# Substitutions in an antibody Fv designed against a Chloroflexota glutaredoxin family protein

## Sequences and site

Target, a glutaredoxin family protein from a Chloroflexota bacterium: MALQPHPGTLLLYRRTDCTLCDEARILVQAALEQRVLRGESAVSVREVDVASDAELERRFGASVPVLSIDGMELGLAVSGRQIQAFLDRALGRAV

Starting Fv, heavy and light chains: VH: QVQLQESGPELVKPGASVKISCKASGYTFTKYEMSWVKQSNGKSLEWIGIILPKSGGTNYNQKFKGKATLTVDQASSTAYMQLNSLTSEDSAVYYCVRMDQGQGVLDYWGQGTTLTVSS VL: DIVLTQSPSSIYASLGERVTLTCKASQDIVDLFNWFQQKPGKSPKTLIYRSDRLMDGVPSRFSGGGSGQDYSLTISSLEFEDIGIYYCLQLSPNTYTFGGGTRLEIK

In silico complex, binder last:
Amino acid sequence: MALQPHPGTLLLYRRTDCTLCDEARILVQAALEQRVLRGESAVSVREVDVASDAELERRFGASVPVLSIDGMELGLAVSGRQIQAFLDRALGRAV
Amino acid sequence: QVQLQESGPELVKPGASVKISCKASGYTFTKYEMSWVKQSNGKSLEWIGIILPKSGGTNYNQKFKGKATLTVDQASSTAYMQLNSLTSEDSAVYYCVRMDQGQGVLDYWGQGTTLTVSS
Amino acid sequence: DIVLTQSPSSIYASLGERVTLTCKASQDIVDLFNWFQQKPGKSPKTLIYRSDRLMDGVPSRFSGGGSGQDYSLTISSLEFEDIGIYYCLQLSPNTYTFGGGTRLEIK
């Protein structure tokens, strides 16, 4: 009955008024929902505006949207296939 | 009407530095990024780097680290590129190009600045 | 490193002809492709972004497509004003990569 969520948080680094970032959010949500339907753990997602922090701007500003979890990153995360592969690498995939 | 007006042609000697300007108008300067592109021999195109005008944050093509330095002046809506230690291989046309990161497009190009490095 | 190979390097075509230019990536990439045109003596003008989206003011005879490694730009009916060099561009997190260009001329 109880879900066992993944202990890390998936970060989506983005900007305001960013169509690619909005699309990435939809693709990430769809990929995480499919993982849960397969029996994988639920994962918390948090969006972070890179303009909120000078270090985030320096590190990620030219690569948004960026996915990050457990020390792994995917920049320009706008392909559903690449997002799914990234999540499988970072979170594992049940056989 | 978006316009990017670059500074005029430069003729310089090897070993010198040059600073090329790109004055932006017709849009909110801090809402978009600025890229720089080198065109050699009227054909070969190489991306130099990008600057985020709001933060001054930069990302460079590894090939141009140490060669190019990108800066902005928000008050004048002007982007700058300094090229150092010039050689004849730096002779090219240099473009500033607006980046709309939210759409994934280099959408407006400056008129180009011709740099000639002569011995 | 991603390499974009444009082919053919030159096209000679008649007015009204359908013309297709290709751009092949050395590995799978995302569909963040730009296409731009450079007329002689002029700065580039961006025509297409995200592989298949037309910039405002670009004639509807231009279209783009492709995915993975294979991308194309099509002009459905060639006009005199279409003469120039066409470049593809891919956007990646660490660098942007241009193709070598395809020169389009009227025969």

The site combines helical target residues, including T19, L20, E23, E57 and R81, with loops carrying R15, G61 to V64 and G75 to S79. The heavy chain faces T19 and the region around G61, and the light chain faces E23, L76 and R81. Numbering is sequential along each chain and follows no antibody scheme.

Every structure and binding outcome here is computed, not measured. Each step makes one substitution in the best design so far and is compared with that design.

## Around target T19, L20 and E23

In step 1, the predicted effect of light-chain R50G is weaker binding. This CDR-L2 arginine lies against target L20 and forms a salt bridge with target E23. The variant has no reliable pose, plausibly because glycine supplies neither the aliphatic stem nor the positive charge. R50 stays.

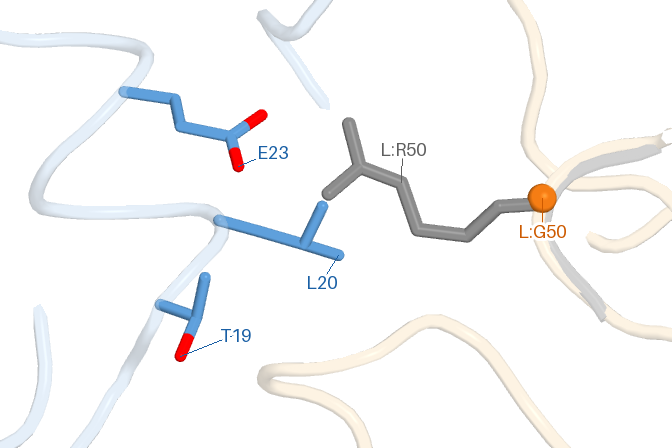
Light-chain R50G laid onto the earlier pose near target T19, L20 and E23, with the old side chain gray, the new one orange and target residues blue. In every panel, a dashed line is a polar contact in that particular model; the text counts only contacts that most of the models share.

In step 2, heavy-chain Q103Y is expected to make the Fv a looser partner. The glutamine, in CDR-H3, hydrogen-bonds to target T19. With tyrosine the complex cannot be modelled with confidence, and a rigid ring may be a poor stand-in for a flexible amide. Q103 is retained.

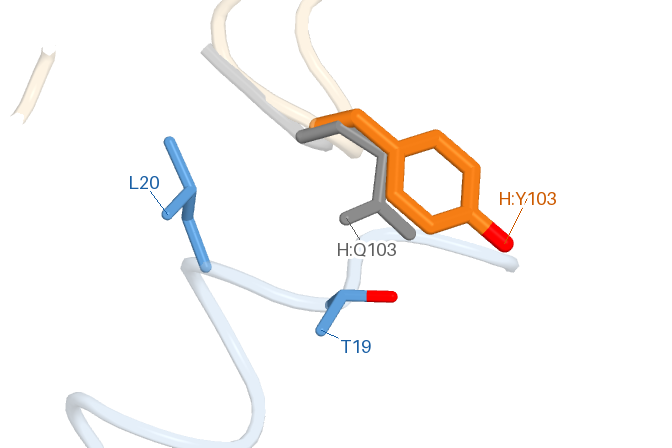
Heavy-chain Q103Y beside target T19 and L20.

With heavy-chain G102A, step 3, the Fv is predicted to hold the target less firmly. This CDR-H3 glycine makes backbone-to-backbone hydrogen bonds with target T19 and L20, whereas the alanine variant's placement is uncertain. So close an approach may leave no room for a methyl group, and the glycine stays.

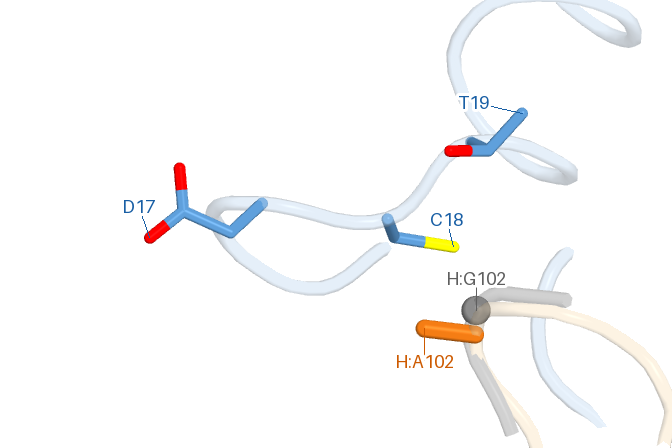
Heavy-chain G102A with target D17, C18 and T19.

The computed effect of heavy-chain G104S, step 4, is weaker binding. The glycine only grazes target L20, yet serine leaves the Fv without a dependable pose. That faint contact does not explain the result, although CDR-H3 may need the backbone freedom of glycine here. The substitution is dropped.

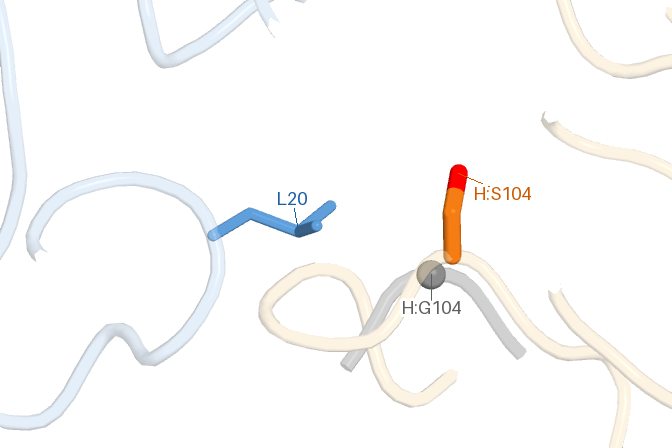
Heavy-chain G104S next to target L20.

## CDR-H2, CDR-L3 and CDR-H3

In step 5, heavy-chain T58N should leave the Fv about as tight a partner, according to the prediction. Neither residue at this CDR-H2 position makes steady contact with the target, consistent with a neutral exchange of small polar side chains. T58 stays.

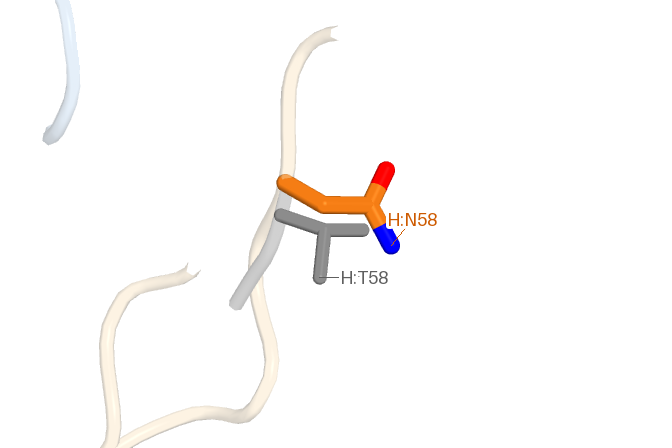
Heavy-chain T58N, with no target residue near enough to draw.

With light-chain L91Y, step 6, the modelled hold on the target is about the same. The CDR-L3 leucine brushes target L76, and the larger tyrosine rests against it. Meanwhile heavy-chain Q101 gains a hydrogen bond to the target V64 backbone and loses the one to target R15. These changes may offset each other, and L91 is kept.

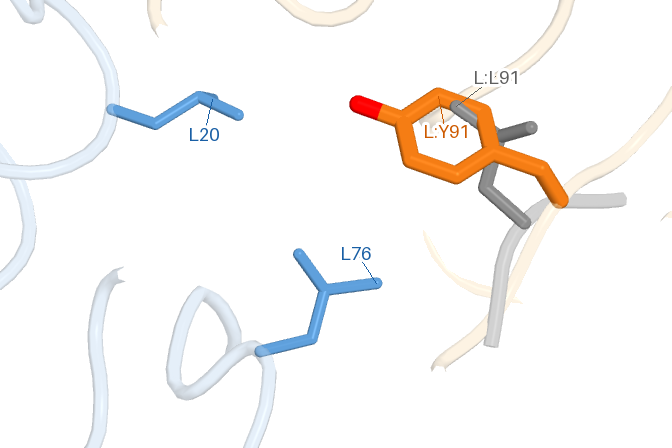
Light-chain L91Y with target L20 and L76.

The predicted effect of heavy-chain Q103S, step 7, is that binding weakens. Serine can form hydrogen bonds but may be too short to reproduce the glutamine's bond to target T19, and no trustworthy pose emerges. Together with the tyrosine result, this suggests that a polar group alone is insufficient and that its reach and geometry matter. Q103 remains.

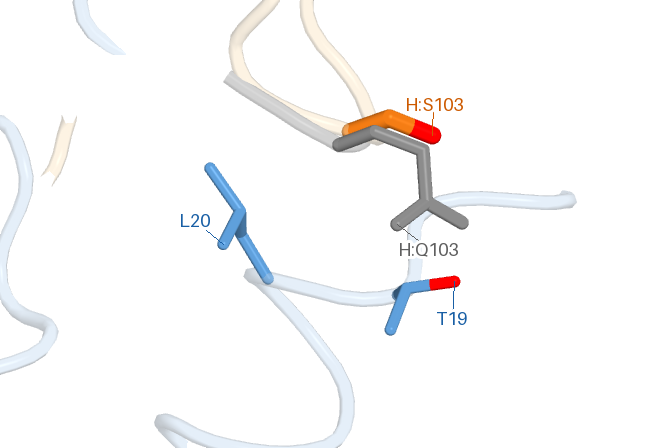
Heavy-chain Q103S beside target T19 and L20.

In step 8, heavy-chain G57F is expected to make the Fv a tighter partner. The CDR-H2 glycine has no lasting contact with the target, whereas phenylalanine lies against target R58. Aromatic rings pair well with both the aliphatic stem and the flat guanidinium group of arginine, so the added contact probably explains the gain. The substitution is carried forward.

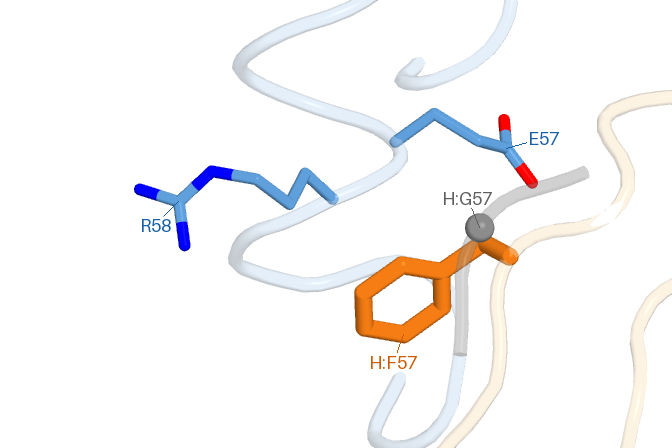
Heavy-chain G57F with target E57 and R58.

## CDR-L1 and CDR-L2

With light-chain R50S, step 9, the Fv is predicted to hold the target far less firmly. As with glycine, no reliable pose is found. A short, neutral hydroxyl side chain seems unable to replace arginine's contact with target L20 and its salt bridge to target E23. R50 is retained.

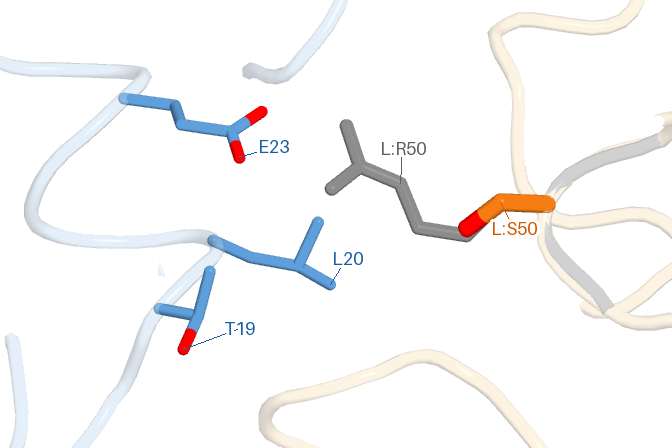
Light-chain R50S laid onto the earlier pose near target T19, L20 and E23.

The computed effect of light-chain I29T, step 10, is stronger binding. Isoleucine and threonine alike make only marginal contact with target R81 and Q82, so the contacts do not explain the gain. A smaller, more polar residue that is still β-branched may let CDR-L1 settle differently. T29 joins heavy-chain F57 in the best design so far.

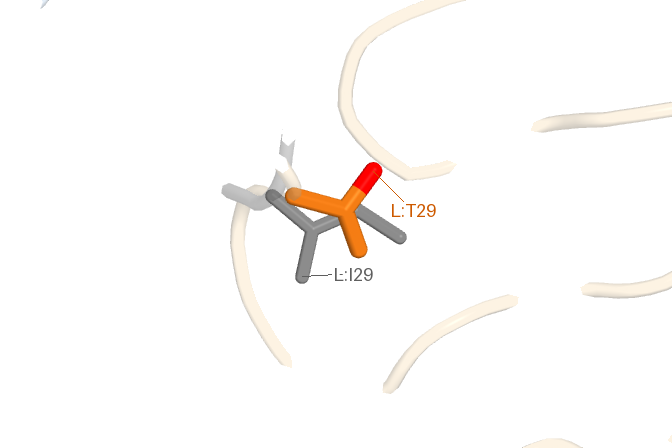
Light-chain I29T, with no target residue within drawing range.

In step 11, light-chain F33V leaves the Fv an essentially unchanged partner in the prediction. This CDR-L1 position has no steady target contact with either residue, which may be why a smaller hydrophobic side chain is tolerated. F33 stays.

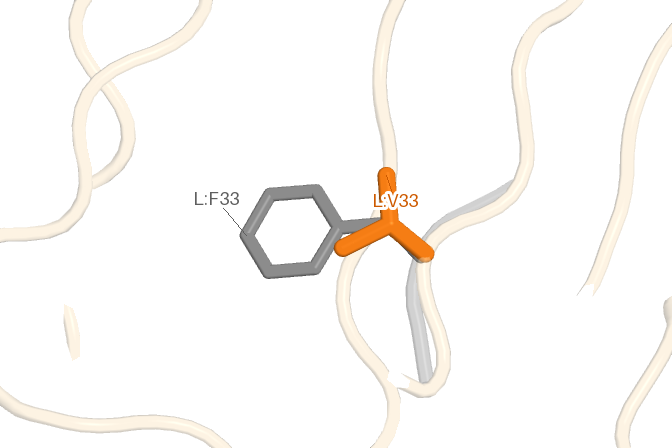
Light-chain F33V, with no target residue close enough to show.

With light-chain R50W, step 12, the modelled hold on the target is far weaker. Tryptophan lies against target T19, L20 and E23, but it cannot form the salt bridge. Since glycine, serine and tryptophan span a wide range of sizes and all lack a charge, pairing with target E23 is the likeliest reason arginine is preferred. R50 is kept.

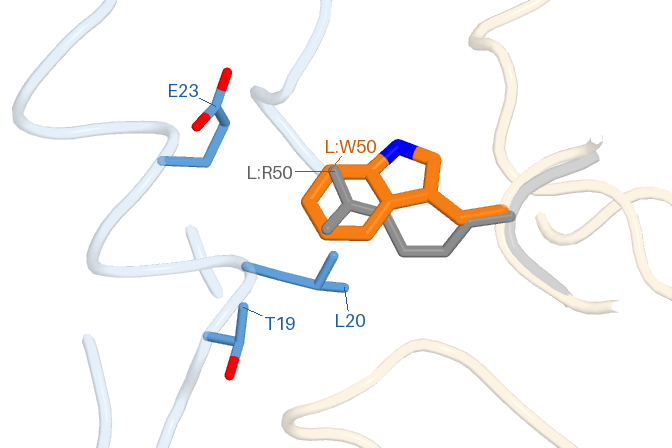
Light-chain R50W with target T19, L20 and E23.

## Around the target loops at G61 and L76

The predicted effect of heavy-chain L52N, step 13, is that binding gets neither appreciably stronger nor weaker. The CDR-H2 leucine rests on target E57, G61 and A62, whereas asparagine only skims target R15 and E57. Heavy-chain Q101 also loses its backbone hydrogen bond and packing at target A62. These contacts therefore appear dispensable, at least with a replacement of similar size. L52 stays.

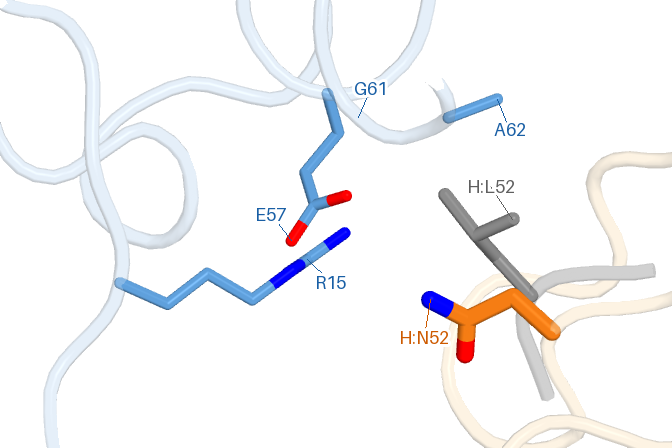
Heavy-chain L52N with target R15, E57, G61 and A62.

In step 14, heavy-chain Q101Y is expected to make the Fv a looser partner. This CDR-H3 glutamine hydrogen-bonds to target R15 and the backbone of G61 and A62, and lies against A62 and V64. Tyrosine instead bonds to the backbone of target A62, S63 and V64, and packs with these residues and L76. The bonds to target R15 and G61 disappear, as does the contact between heavy-chain L52 and target E57.

The broader packing apparently does not repay these losses. The R15 bond alone may not be decisive, since step 6 loses it without a net predicted cost. Q101 is retained.

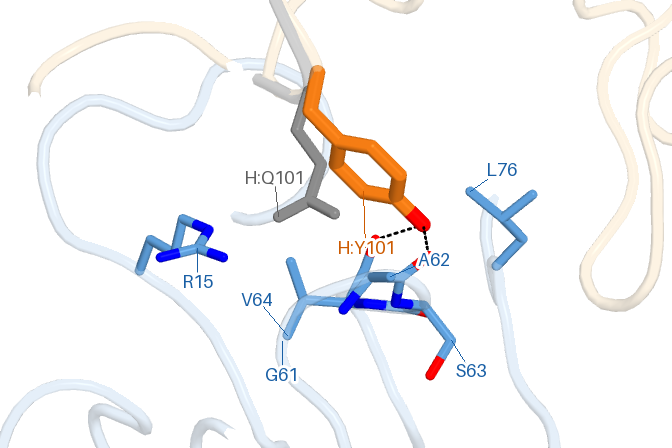
Heavy-chain Q101Y with target R15, G61, A62, S63, V64 and L76.

With light-chain S92F, step 15, the Fv is predicted to hold the target less firmly. Both residues at this CDR-L3 position make only glancing contact with target L76, so the ring adds bulk without useful packing. The contacts give no clear cause for the loss, and S92 stays.

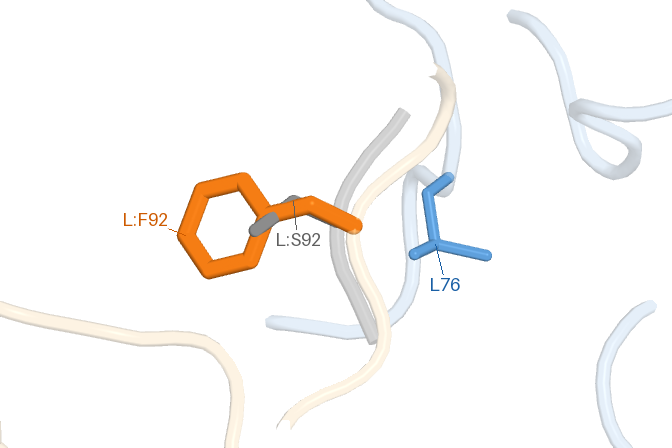
Light-chain S92F next to target L76.

The computed effect of heavy-chain P53T, step 16, is that binding gets stronger. Neither residue steadily contacts the target, and heavy-chain Q101 loses its backbone hydrogen bond and packing at target A62, so the contacts do not account for the gain. Removing the proline ring may let CDR-H2 position its neighbouring residues more favorably. T53 is carried forward.

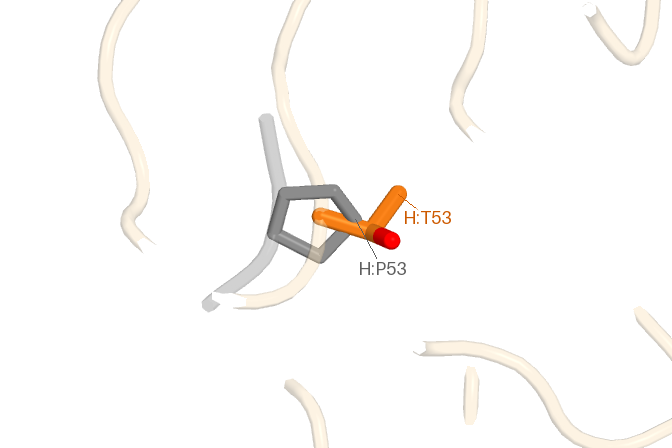
Heavy-chain P53T, with no target residue near enough to appear.

In step 17, heavy-chain L52Y is expected to make the Fv a much looser partner. Tyrosine keeps the leucine's contacts with target G61 and A62 but exchanges E57 for R15. Across the interface, light-chain T29 loses a backbone hydrogen bond to target Q82, and light-chain P93 trades contact with target G75 for S63. Because asparagine is tolerated here, the likely problem is bulk that shifts the whole Fv. L52 remains.

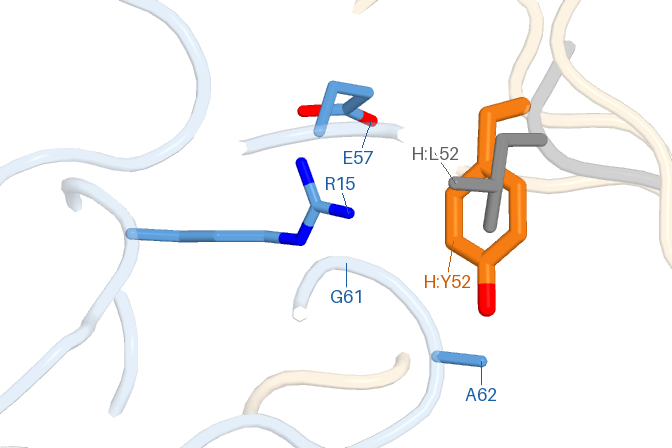
Heavy-chain L52Y with target R15, E57, G61 and A62.

## The resulting complex

The best design overall carries heavy-chain P53T+G57F and light-chain I29T. It is predicted to bind far better than the starting Fv, and its interface is modelled with confidence.

Final sequences: VH: QVQLQESGPELVKPGASVKISCKASGYTFTKYEMSWVKQSNGKSLEWIGIILTKSGFTNYNQKFKGKATLTVDQASSTAYMQLNSLTSEDSAVYYCVRMDQGQGVLDYWGQGTTLTVSS VL: DIVLTQSPSSIYASLGERVTLTCKASQDTVDLFNWFQQKPGKSPKTLIYRSDRLMDGVPSRFSGGGSGQDYSLTISSLEFEDIGIYYCLQLSPNTYTFGGGTRLEIK

Heavy-chain F57 lies against target E57 and R58. In CDR-L1, light-chain D28 and D31 form salt bridges with target R81, D28 hydrogen-bonds to target Q82, and the T29 backbone bonds to both target residues.

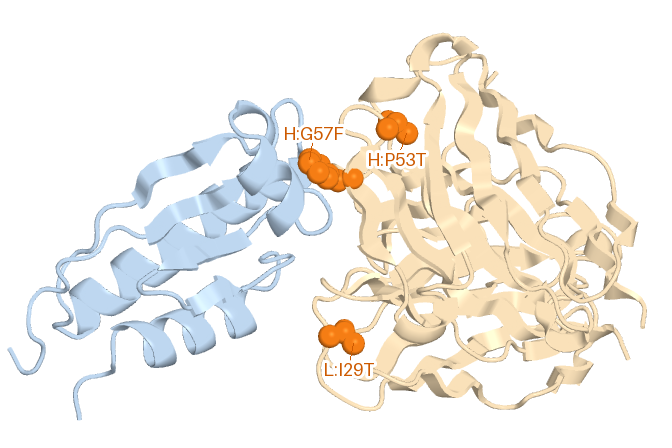
The whole final complex, with the target pale blue, the binder pale orange and side chains that differ from the start as orange spheres.

## What the predictions favor at this site

Around target T19, L20 and E23, the predictions favor a long, positively charged side chain at light-chain 50, glycines at heavy-chain 102 and 104, and glutamine at heavy-chain 103. Toward target R15 and G61 they favor glutamine at heavy-chain 101 and a medium-sized residue at heavy-chain 52, either leucine or asparagine. An aromatic ring at heavy-chain 57 suits target R58. Threonines at heavy-chain 53 and light-chain 29 also help, probably indirectly.

The modelled interface further relies on acidic light-chain D28 and D31 facing target R81, and on nonpolar light-chain V30, L32 and P93 covering the patch formed by target L20, G75, L76 and V78. These positions were not varied, so their individual importance is untested.

The predictions argue against removing the charge at light-chain 50, adding side chains to the CDR-H3 glycines, or shortening heavy-chain Q103. They also disfavor aromatic bulk at heavy-chain 52, 101 and 103 and at light-chain 50 and 92, even where the ring touches more of the target.